# A nanobody against an Entamoeba small heat shock protein

A strand-borne tryptophan marks this site on the putative small heat shock protein C4 of Entamoeba, alongside a loop carrying two glutamates.

Target sequence: MHSQALLRPTPFNPFIQQQRNQKIFVDGKGTGHWAPEIWEPPCELLEADHIYLLKLEVPGIDKKTLSVKYANNWVVITGTRQIEGKIEFTEFLYGTFRREIPLPTDVDGEKIKAKYQDGILAVVIPKKSPMGWVKVDIN

Starting nanobody: EVQLVESGGGLVQAGGSLGLSCSASGLTFSRYSFGWYRQAPGKQREFVARIFMTGSTDYADTVKGRFTISRDNAKNTVYLQMNSLKPEDTAVYYCSSILGGRPDYWGQGTLVTVSS

Co-folded model of the target and the binder:
């Protein structure tokens, strides 16, 4: 029956998906009604003896668009992931992302460093030098 | 238990203004982003506006310049000020808490009707 030939959508025809009651999101945002315009990558914060290590999963971003800012015990990370071709189907989120991470109060914000490698943005957050305890003699 | 309760919906003439509120309880308000979504009859729920923990905002193109999202961390409340309302803004408006870039909890919704 020729109706099956009509069910072969082109890569840029999300209208066909709607007509078949199949919800496949093809709009580069990766989602329908509940996706914000600015997306948030997954992250984790690890603690070691002298640093905190913040990692974001941000594969495929344009490294030149990466920004890491620190103020008031917040790290704010932004960047852009661009569509590179004709999308037939995607679960990726595209466009600008923003992640806001509250940090512990013992961080040394002036010494934060970041490295982007293998799709991971690693933000190394040194702790402040511990305040030395002073032994107080009791007379 | 987490609860989000929207209020402020009603009937308003085109060109008018309306303010919505969303009261949140049962969560650490300052640790969440919040958003407003809307659903018109026969349509899918769509994004309207979002406010991040530090106060940065994001808007759907259809509402930019007309709607303003804000938050008051002391009152655990999110607001949506809607100006220059159009009949196509008619919808049930939902408040949502956002965790990891995705809606986590939803309110019950408040109806906004914009008459021509």
């Amino acid at each position: 029956m020729h109706s099956q030939a009509l069910l072969r959508p082109t890569p840029f025809n999300p209208f066909i998906q709607q007509q078949r009651n199949q919800k496949i999101f093809v709009d580069g945002k990766g989602t329908g009604h509940w996706a914000p315009e600015i997306w948030e990558p997954p992250c984790e914060l690890l603690e070691a003896d002298h640093i905190y290590l913040l990692k974001l999963e941000v594969p495929g971003i344009d490294k030149k668009t990466l920004s890491v800012k620190y103020a008031n015990n917040w790290v704010v990370i932004t960047g852009t992931r661009q569509i590179e071709g004709k999308i037939e189907f995607t679960e990726f989120l595209y466009g600008t992302f923003r992640r806001e991470i509250p940090l512990p109060t013992d961080v040394d914000g002036e010494k934060i460093k970041a490295k982007y490698q293998d799709g991971i943005l690693a933000v190394v957050i040194p702790k402040k030098s511990p305040m030395g305890w002073v032994k107080v003699d009791i007379n | 238990e987490v609860q989000l309760v929207e209020s402020g919906g009603g009937l308003v003439q085109a060109g008018g203004s309306l303010g919505l509120s969303c009261s949140a309880s049962g969560l650490t308000f300052s640790r969440y982003s919040f958003g407003w979504y809307r659903q018109a009859p026969g349509k899918q729920r769509e994004f309207v506006a979002r406010i991040f923990m530090t106060g940065s905002t994001d808007y759907a193109d259809t509402v930019k310049g007309r709607f303003t999202i804000s938050r008051d961390n002391a009152k655990n409340t999110v607001y949506l000020q809607m100006n220059s309302l159009k009949p196509e803004d008619t919808a049930v408006y939902y408040c949502s808490s956002i965790l990891g870039g995705r809606p986590d909890y939803w309110g019950q919704g408040t109806l906004v009707t914009v008459s021509s």

All structures and outcomes here come from computed predictions, not measurements. Numbering runs sequentially along each chain. Substitutions are always in the nanobody, and each design is compared with the template, the best design so far.

## The acidic loop and its surroundings

The first design has threonine in place of Ser33, tyrosine in place of Arg50 and isoleucine in place of Pro103. Ser33 grazes target Glu40, Arg50 forms a salt bridge with that glutamate, and Pro103 rests against target Trp34. Honestly, this mutant looks like a large step backward in predicted binding. No reliable pose emerges, possibly because the salt bridge is gone.

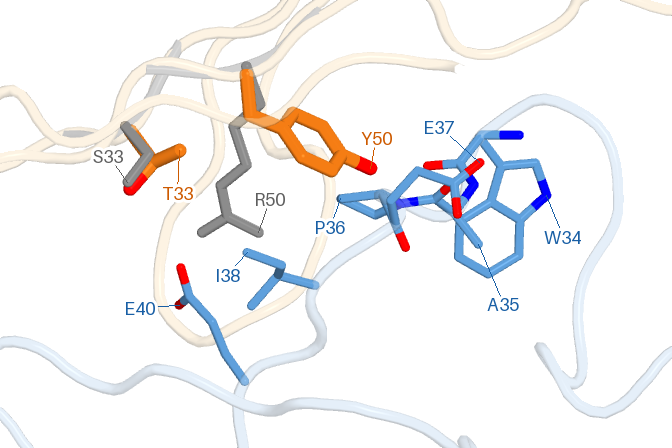
Tyr50 and Thr33 are overlaid on the template pose near target Pro36 and Glu40, with old side chains gray, new ones orange and target residues blue. Only one of the repeated predictions is pictured each time, with dashes for its possible hydrogen bonds; only those that persist from model to model count as bonds in the text.

Next comes lysine in place of Ser30, which only brushes target Trp74. Predicted affinity after this substitution: sharply reduced. The nanobody cannot be placed with confidence, which so marginal a contact does not explain.

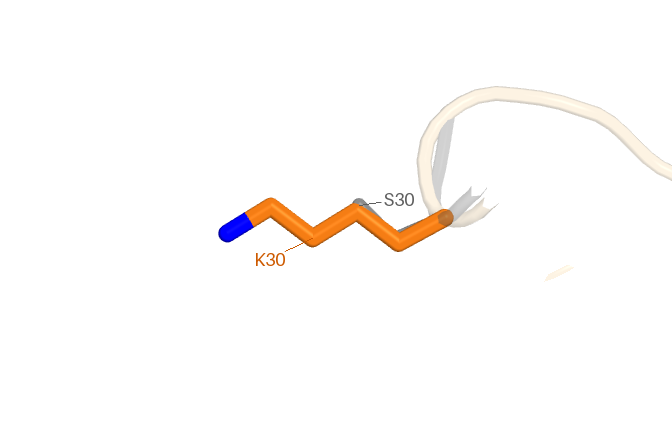
Lys30 is overlaid on the template pose, with no target residue close enough to draw.

Another design puts asparagine in place of Asp58, glutamine in place of Ile98 and lysine in place of Arg102. Asp58 hydrogen-bonds to the backbone of target Glu37 and Ile38, Ile98 has no steady partner, and Arg102 lies against target Trp34. When these are applied, contact with the target is expected to weaken greatly. The pose is unresolved, leaving no substitution individually to blame.

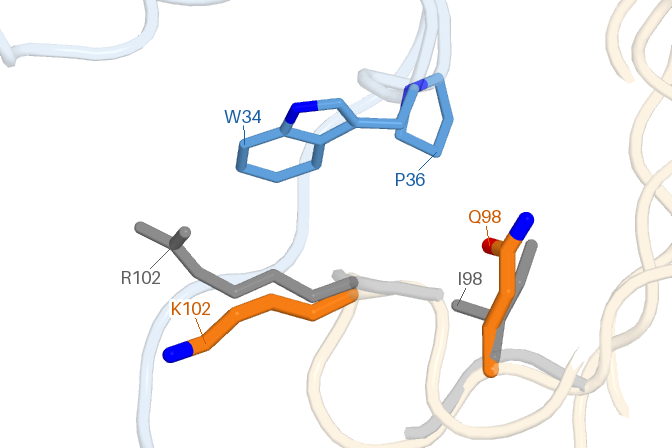
Lys102 and Gln98 are overlaid on the template pose, with target Trp34 and Pro36.

## CDR2 between loop and strand

Phenylalanine goes in place of Ser56, which sits against target Arg98. This mutant looks like a large improvement in predicted binding and becomes the template. The ring reaches both Ile38 and Arg98 of the target, probably burying nonpolar surface that serine cannot cover. As the pose shifts, binder Phe52 leaves target Ile38 and binder Pro103 leaves target Trp34.

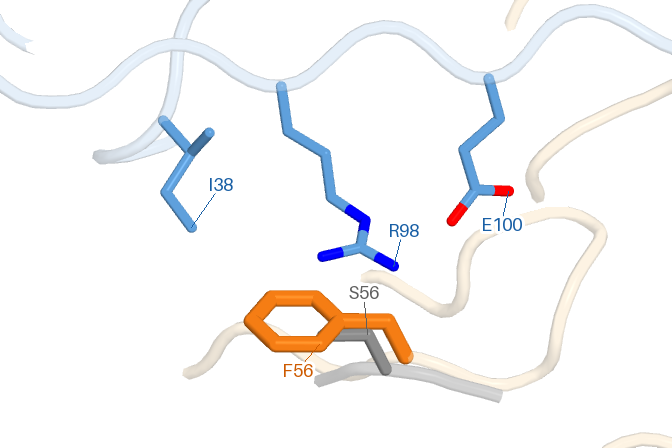
Phenylalanine replaces Ser56 beside target Ile38, Arg98 and Glu100.

The next design has phenylalanine in place of Arg31, lysine in place of Arg50 and asparagine in place of Asp58. Arg31 touches target Pro102, Arg50 pairs with target Glu40, and Asp58 now sits near the like charge of target Glu37. Predicted affinity: improved, and all three carry forward.

In a shifted pose, Lys50 bridges target Glu37 and Glu40, Asn58 hydrogen-bonds to the loop backbone, and Phe31 has no lasting contact. Binder Ser33 and Tyr37 gain hydrogen bonds to target Glu40 and Glu37, respectively. Better charge matching is a plausible cause, though no substitution is isolated.

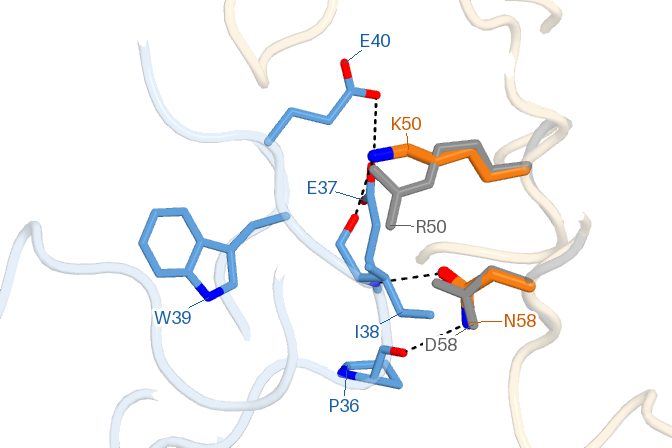
Lys50 and Asn58 appear along target Pro36 to Glu40, with the old binder overlaid on the new pose.

Glutamine in place of Phe52 comes with isoleucine in place of Asn58. Phe52 nestles among target Ile38, Glu40, Arg98 and Glu100, while Asn58 bonds to the backbone of target Pro36 and Ile38. With both applied, modelled binding weakens severely. No dependable pose remains, perhaps because both an aromatic anchor and a hydrogen-bonding amide are removed.

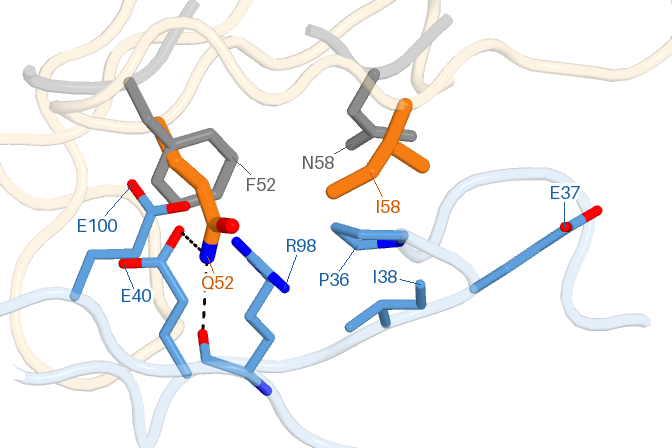
The substitutions to Gln52 and Ile58 appear with target Pro36, Ile38, Arg98 and Glu100.

## CDR3 and the loop glutamates

This design puts phenylalanine in place of Met53, which contacts target Trp74 and Glu100, and tyrosine in place of Gly101, which skims target Glu40 and Leu93. Honestly, the prediction looks like a step backward. Tyr101 gains backbone hydrogen bonds and meets target Trp39, Pro42 and Leu93, while Phe53 keeps its backbone bond to target Glu100 but loses the packing there. That loss, or the shifted pose, may outweigh the gains.

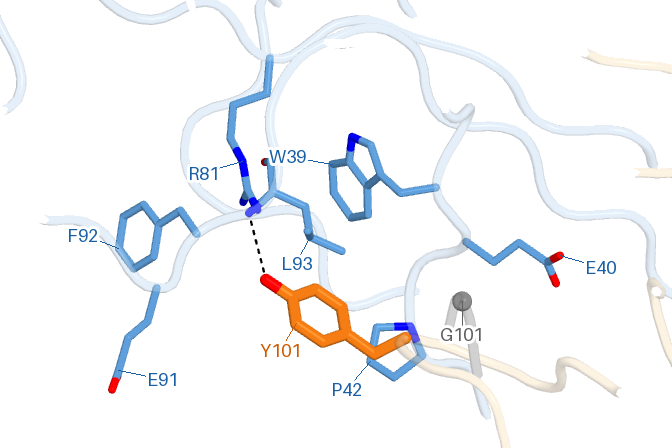
Tyrosine replaces Gly101 near target Trp39, Glu40, Pro42 and Leu93.

Tyrosine goes in place of Lys50, the partner of both loop glutamates, and glutamine in place of the now unengaged Pro103. Computed affinity after the pair: greatly reduced. Tyr50 hydrogen-bonds to target Glu40, Gln103 makes only glancing contact, and the framework trades target Glu37 for target His33 and Trp34. Losing the positive charge probably matters, since a neutral ring cannot form salt bridges.

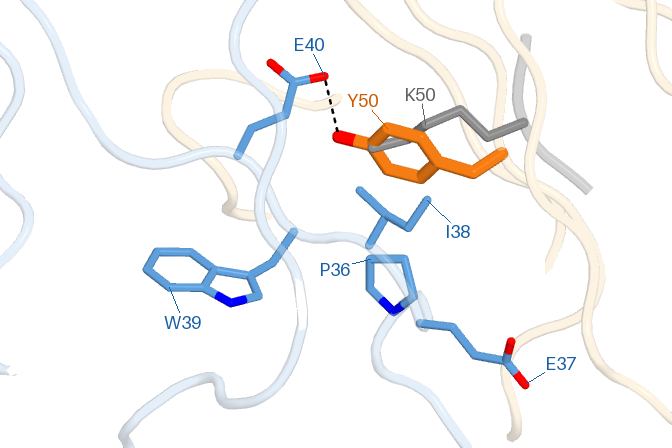
Tyrosine replaces Lys50 beside target Pro36, Glu37 and Glu40.

Tyrosine in place of Lys50 is next paired with lysine in place of Asn58, changing the residues that hold the loop's glutamates and backbone. When these are applied, predicted contact weakens drastically. No trustworthy pose is found, suggesting that a charge at position 58 cannot stand in for one at 50.

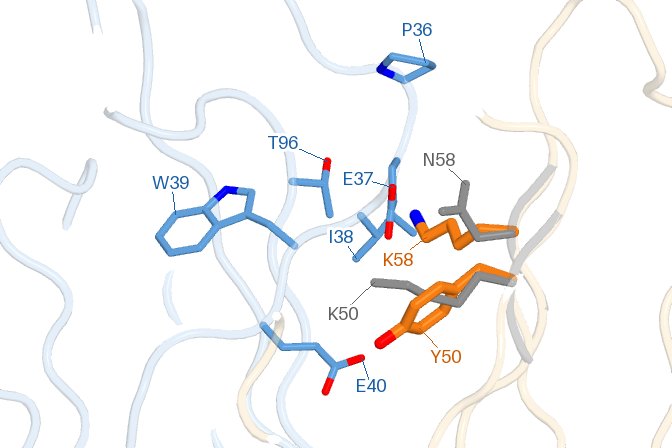
Tyr50 and Lys58 are overlaid on the template pose near target Glu37, Ile38 and Glu40.

Asparagine goes in place of Ser33, which hydrogen-bonds to target Glu40, and lysine in place of Pro103, which lacks a steady contact. This mutant looks like an improvement in predicted binding and becomes the template. Asn33 keeps the bond, Lys103 forms a salt bridge with target Glu37, and the adjusted pose lets binder Gly101 bond to target Glu40 through its backbone. The added charge plausibly suits this acidic loop, although Asn33 may contribute.

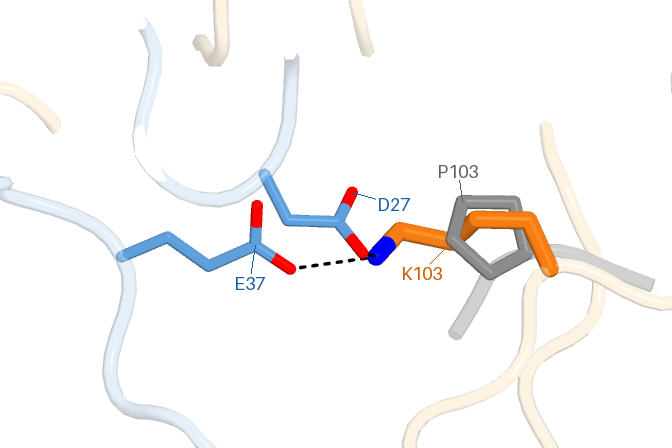
Lysine replaces Pro103 near target Asp27 and Glu37, with the old binder overlaid on the new pose.

## The strand contacts and the CDR3 rim

The next design has isoleucine in place of Thr54, phenylalanine in place of Gly100 and alanine in place of Gly101. Thr54 touches target Trp74 and hydrogen-bonds to target Glu100; Gly100 grazes target Glu40 and Arg99, and Gly101 bonds to that same Glu40. Predicted affinity: reduced. Ile54 keeps the packing and backbone bond but loses the side-chain bond, Phe100 finds no partner, and Ala101 merely touches target Glu40. Either lost hydrogen bond could be responsible.

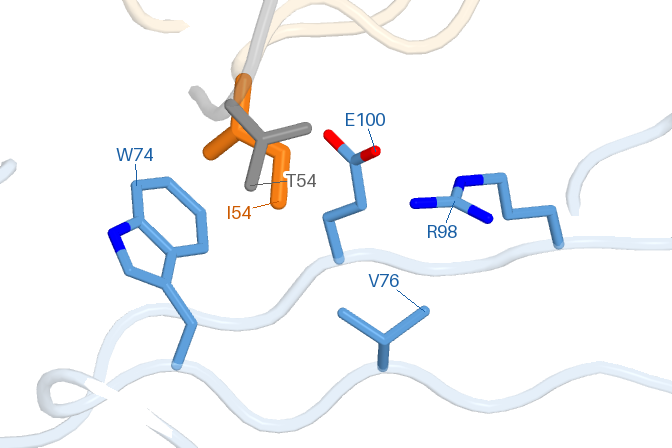
Isoleucine replaces Thr54 near target Trp74, Val76 and Glu100.

Serine goes in place of Arg102, which has no stable contact in this template. When it is applied, predicted binding persists about unchanged, and the template stays. Serine is equally unengaged, so this side chain probably contributes little.

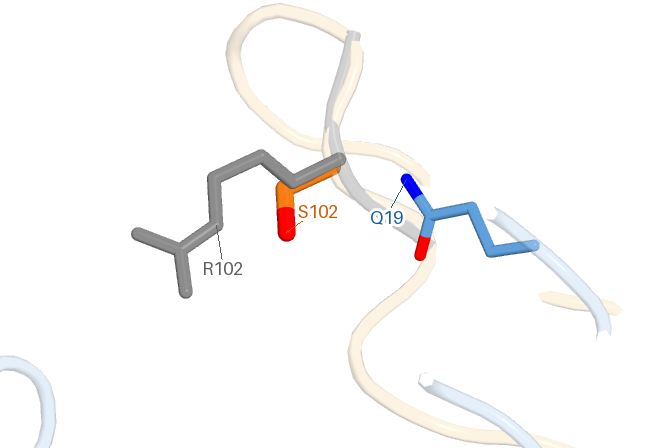
Serine replaces Arg102 near target Gln19, with the old binder overlaid on the new pose.

Isoleucine in place of Asn58 accompanies tyrosine in place of Ile98 and lysine in place of Gly100. Asn58 bonds to the loop backbone, while the other two lightly touch target Glu40. Honestly, the modelled result looks like a major step backward. Tyr98 and Lys100 both engage target Glu40, but Ile58 loses the backbone bonds and binder Tyr37 releases target Glu37. The new contacts apparently cannot compensate.

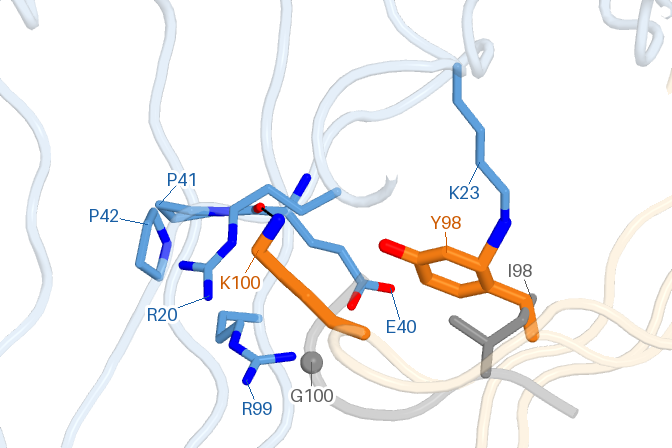
The substitutions to Lys100 and Tyr98 appear with target Glu40, Pro41, Pro42 and Arg99.

Tyrosine alone goes in place of Thr54, the neighbour of target Trp74 and Glu100. Expected affinity after this substitution: reduced. The tyrosine reaches target Asn72 and Val76 but, like isoleucine, lacks threonine's side-chain bond to target Glu100. That shared loss suggests a precisely placed hydroxyl matters more than bulk.

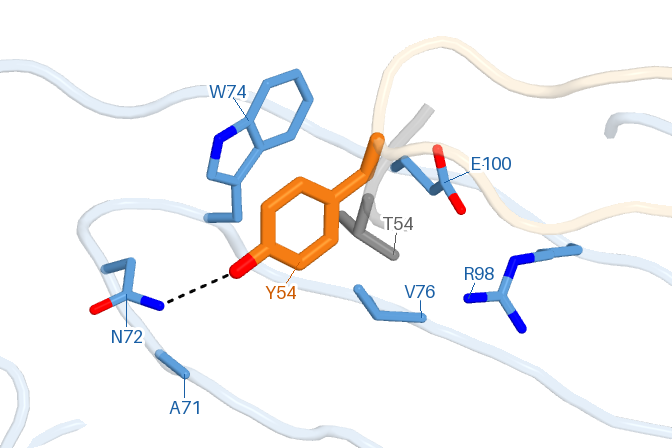
Tyrosine replaces Thr54 among target Asn72, Trp74, Val76 and Glu100.

Alanine goes in place of Phe52, whose ring spans target Ile38, Glu40, Arg98 and Glu100. When it is applied, contact is predicted to weaken greatly. No convincing pose survives this single change, implying that the ring anchors the nanobody between loop and strand.

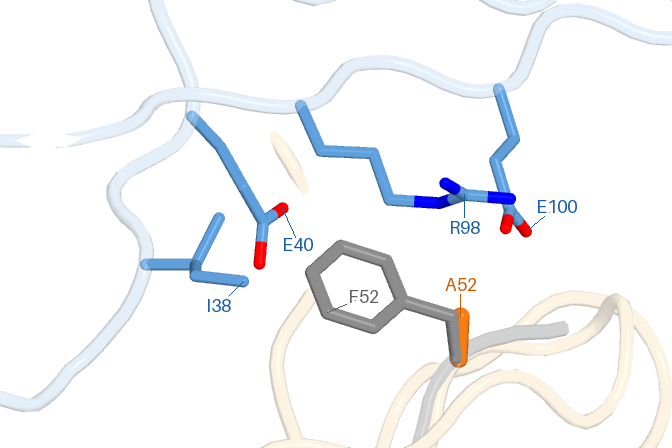
Ala52 is overlaid on the template pose among target Ile38, Glu40, Arg98 and Glu100.

Proline in place of Phe52 comes with valine in place of Ile98 and isoleucine in place of Arg102. Phe52 spans loop and strand, Ile98 skims target Glu40, and Arg102 has no regular partner. This mutant looks like a large step backward in predicted binding. Its placement is uncertain, and loss of the ring is the likeliest reason, as with alanine.

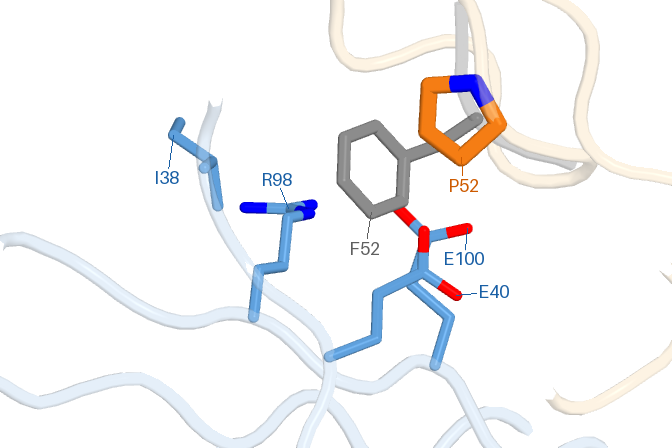
Pro52 is overlaid on the template pose among target Ile38, Glu40, Arg98 and Glu100.

## The whole interface

The best design carries Phe31, Asn33, Lys50, Phe56, Asn58 and Lys103. Its interface is confidently modelled, and its predicted binding is far better than the starting nanobody's.

Final sequence: EVQLVESGGGLVQAGGSLGLSCSASGLTFSFYNFGWYRQAPGKQREFVAKIFMTGFTNYADTVKGRFTISRDNAKNTVYLQMNSLKPEDTAVYYCSSILGGRKDYWGQGTLVTVSS

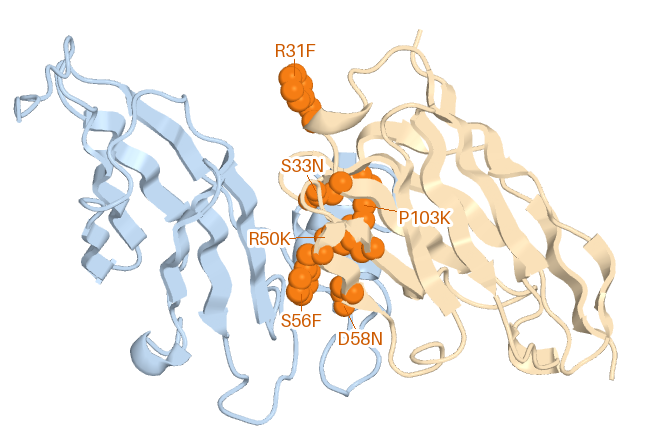
The final complex shows the target in pale blue and the binder in pale orange, with substituted side chains as orange spheres.

The predictions favor aromatic rings at binder positions 52 and 56, covering target Ile38 and Arg98. Against target Trp74 and Glu100, they favor keeping the binder's flexible Met53 and the small, hydroxyl-bearing Thr54. Around target Glu37 and Glu40, they favor lysines at binder positions 50 and 103, supported by hydrogen bonds from binder Asn33, Tyr37 and Gly101, with Asn58 holding the loop backbone. These loop preferences rest on modelled contacts and combined substitutions.

The predictions argue against removing the ring at binder position 52, putting a bulkier residue at 54 or, for unexplained reasons, introducing lysine at 30. Designs with tyrosine at 50 or isoleucine at 58 also fare poorly, and extra CDR3 packing does not rescue those that give up established CDR2 contacts.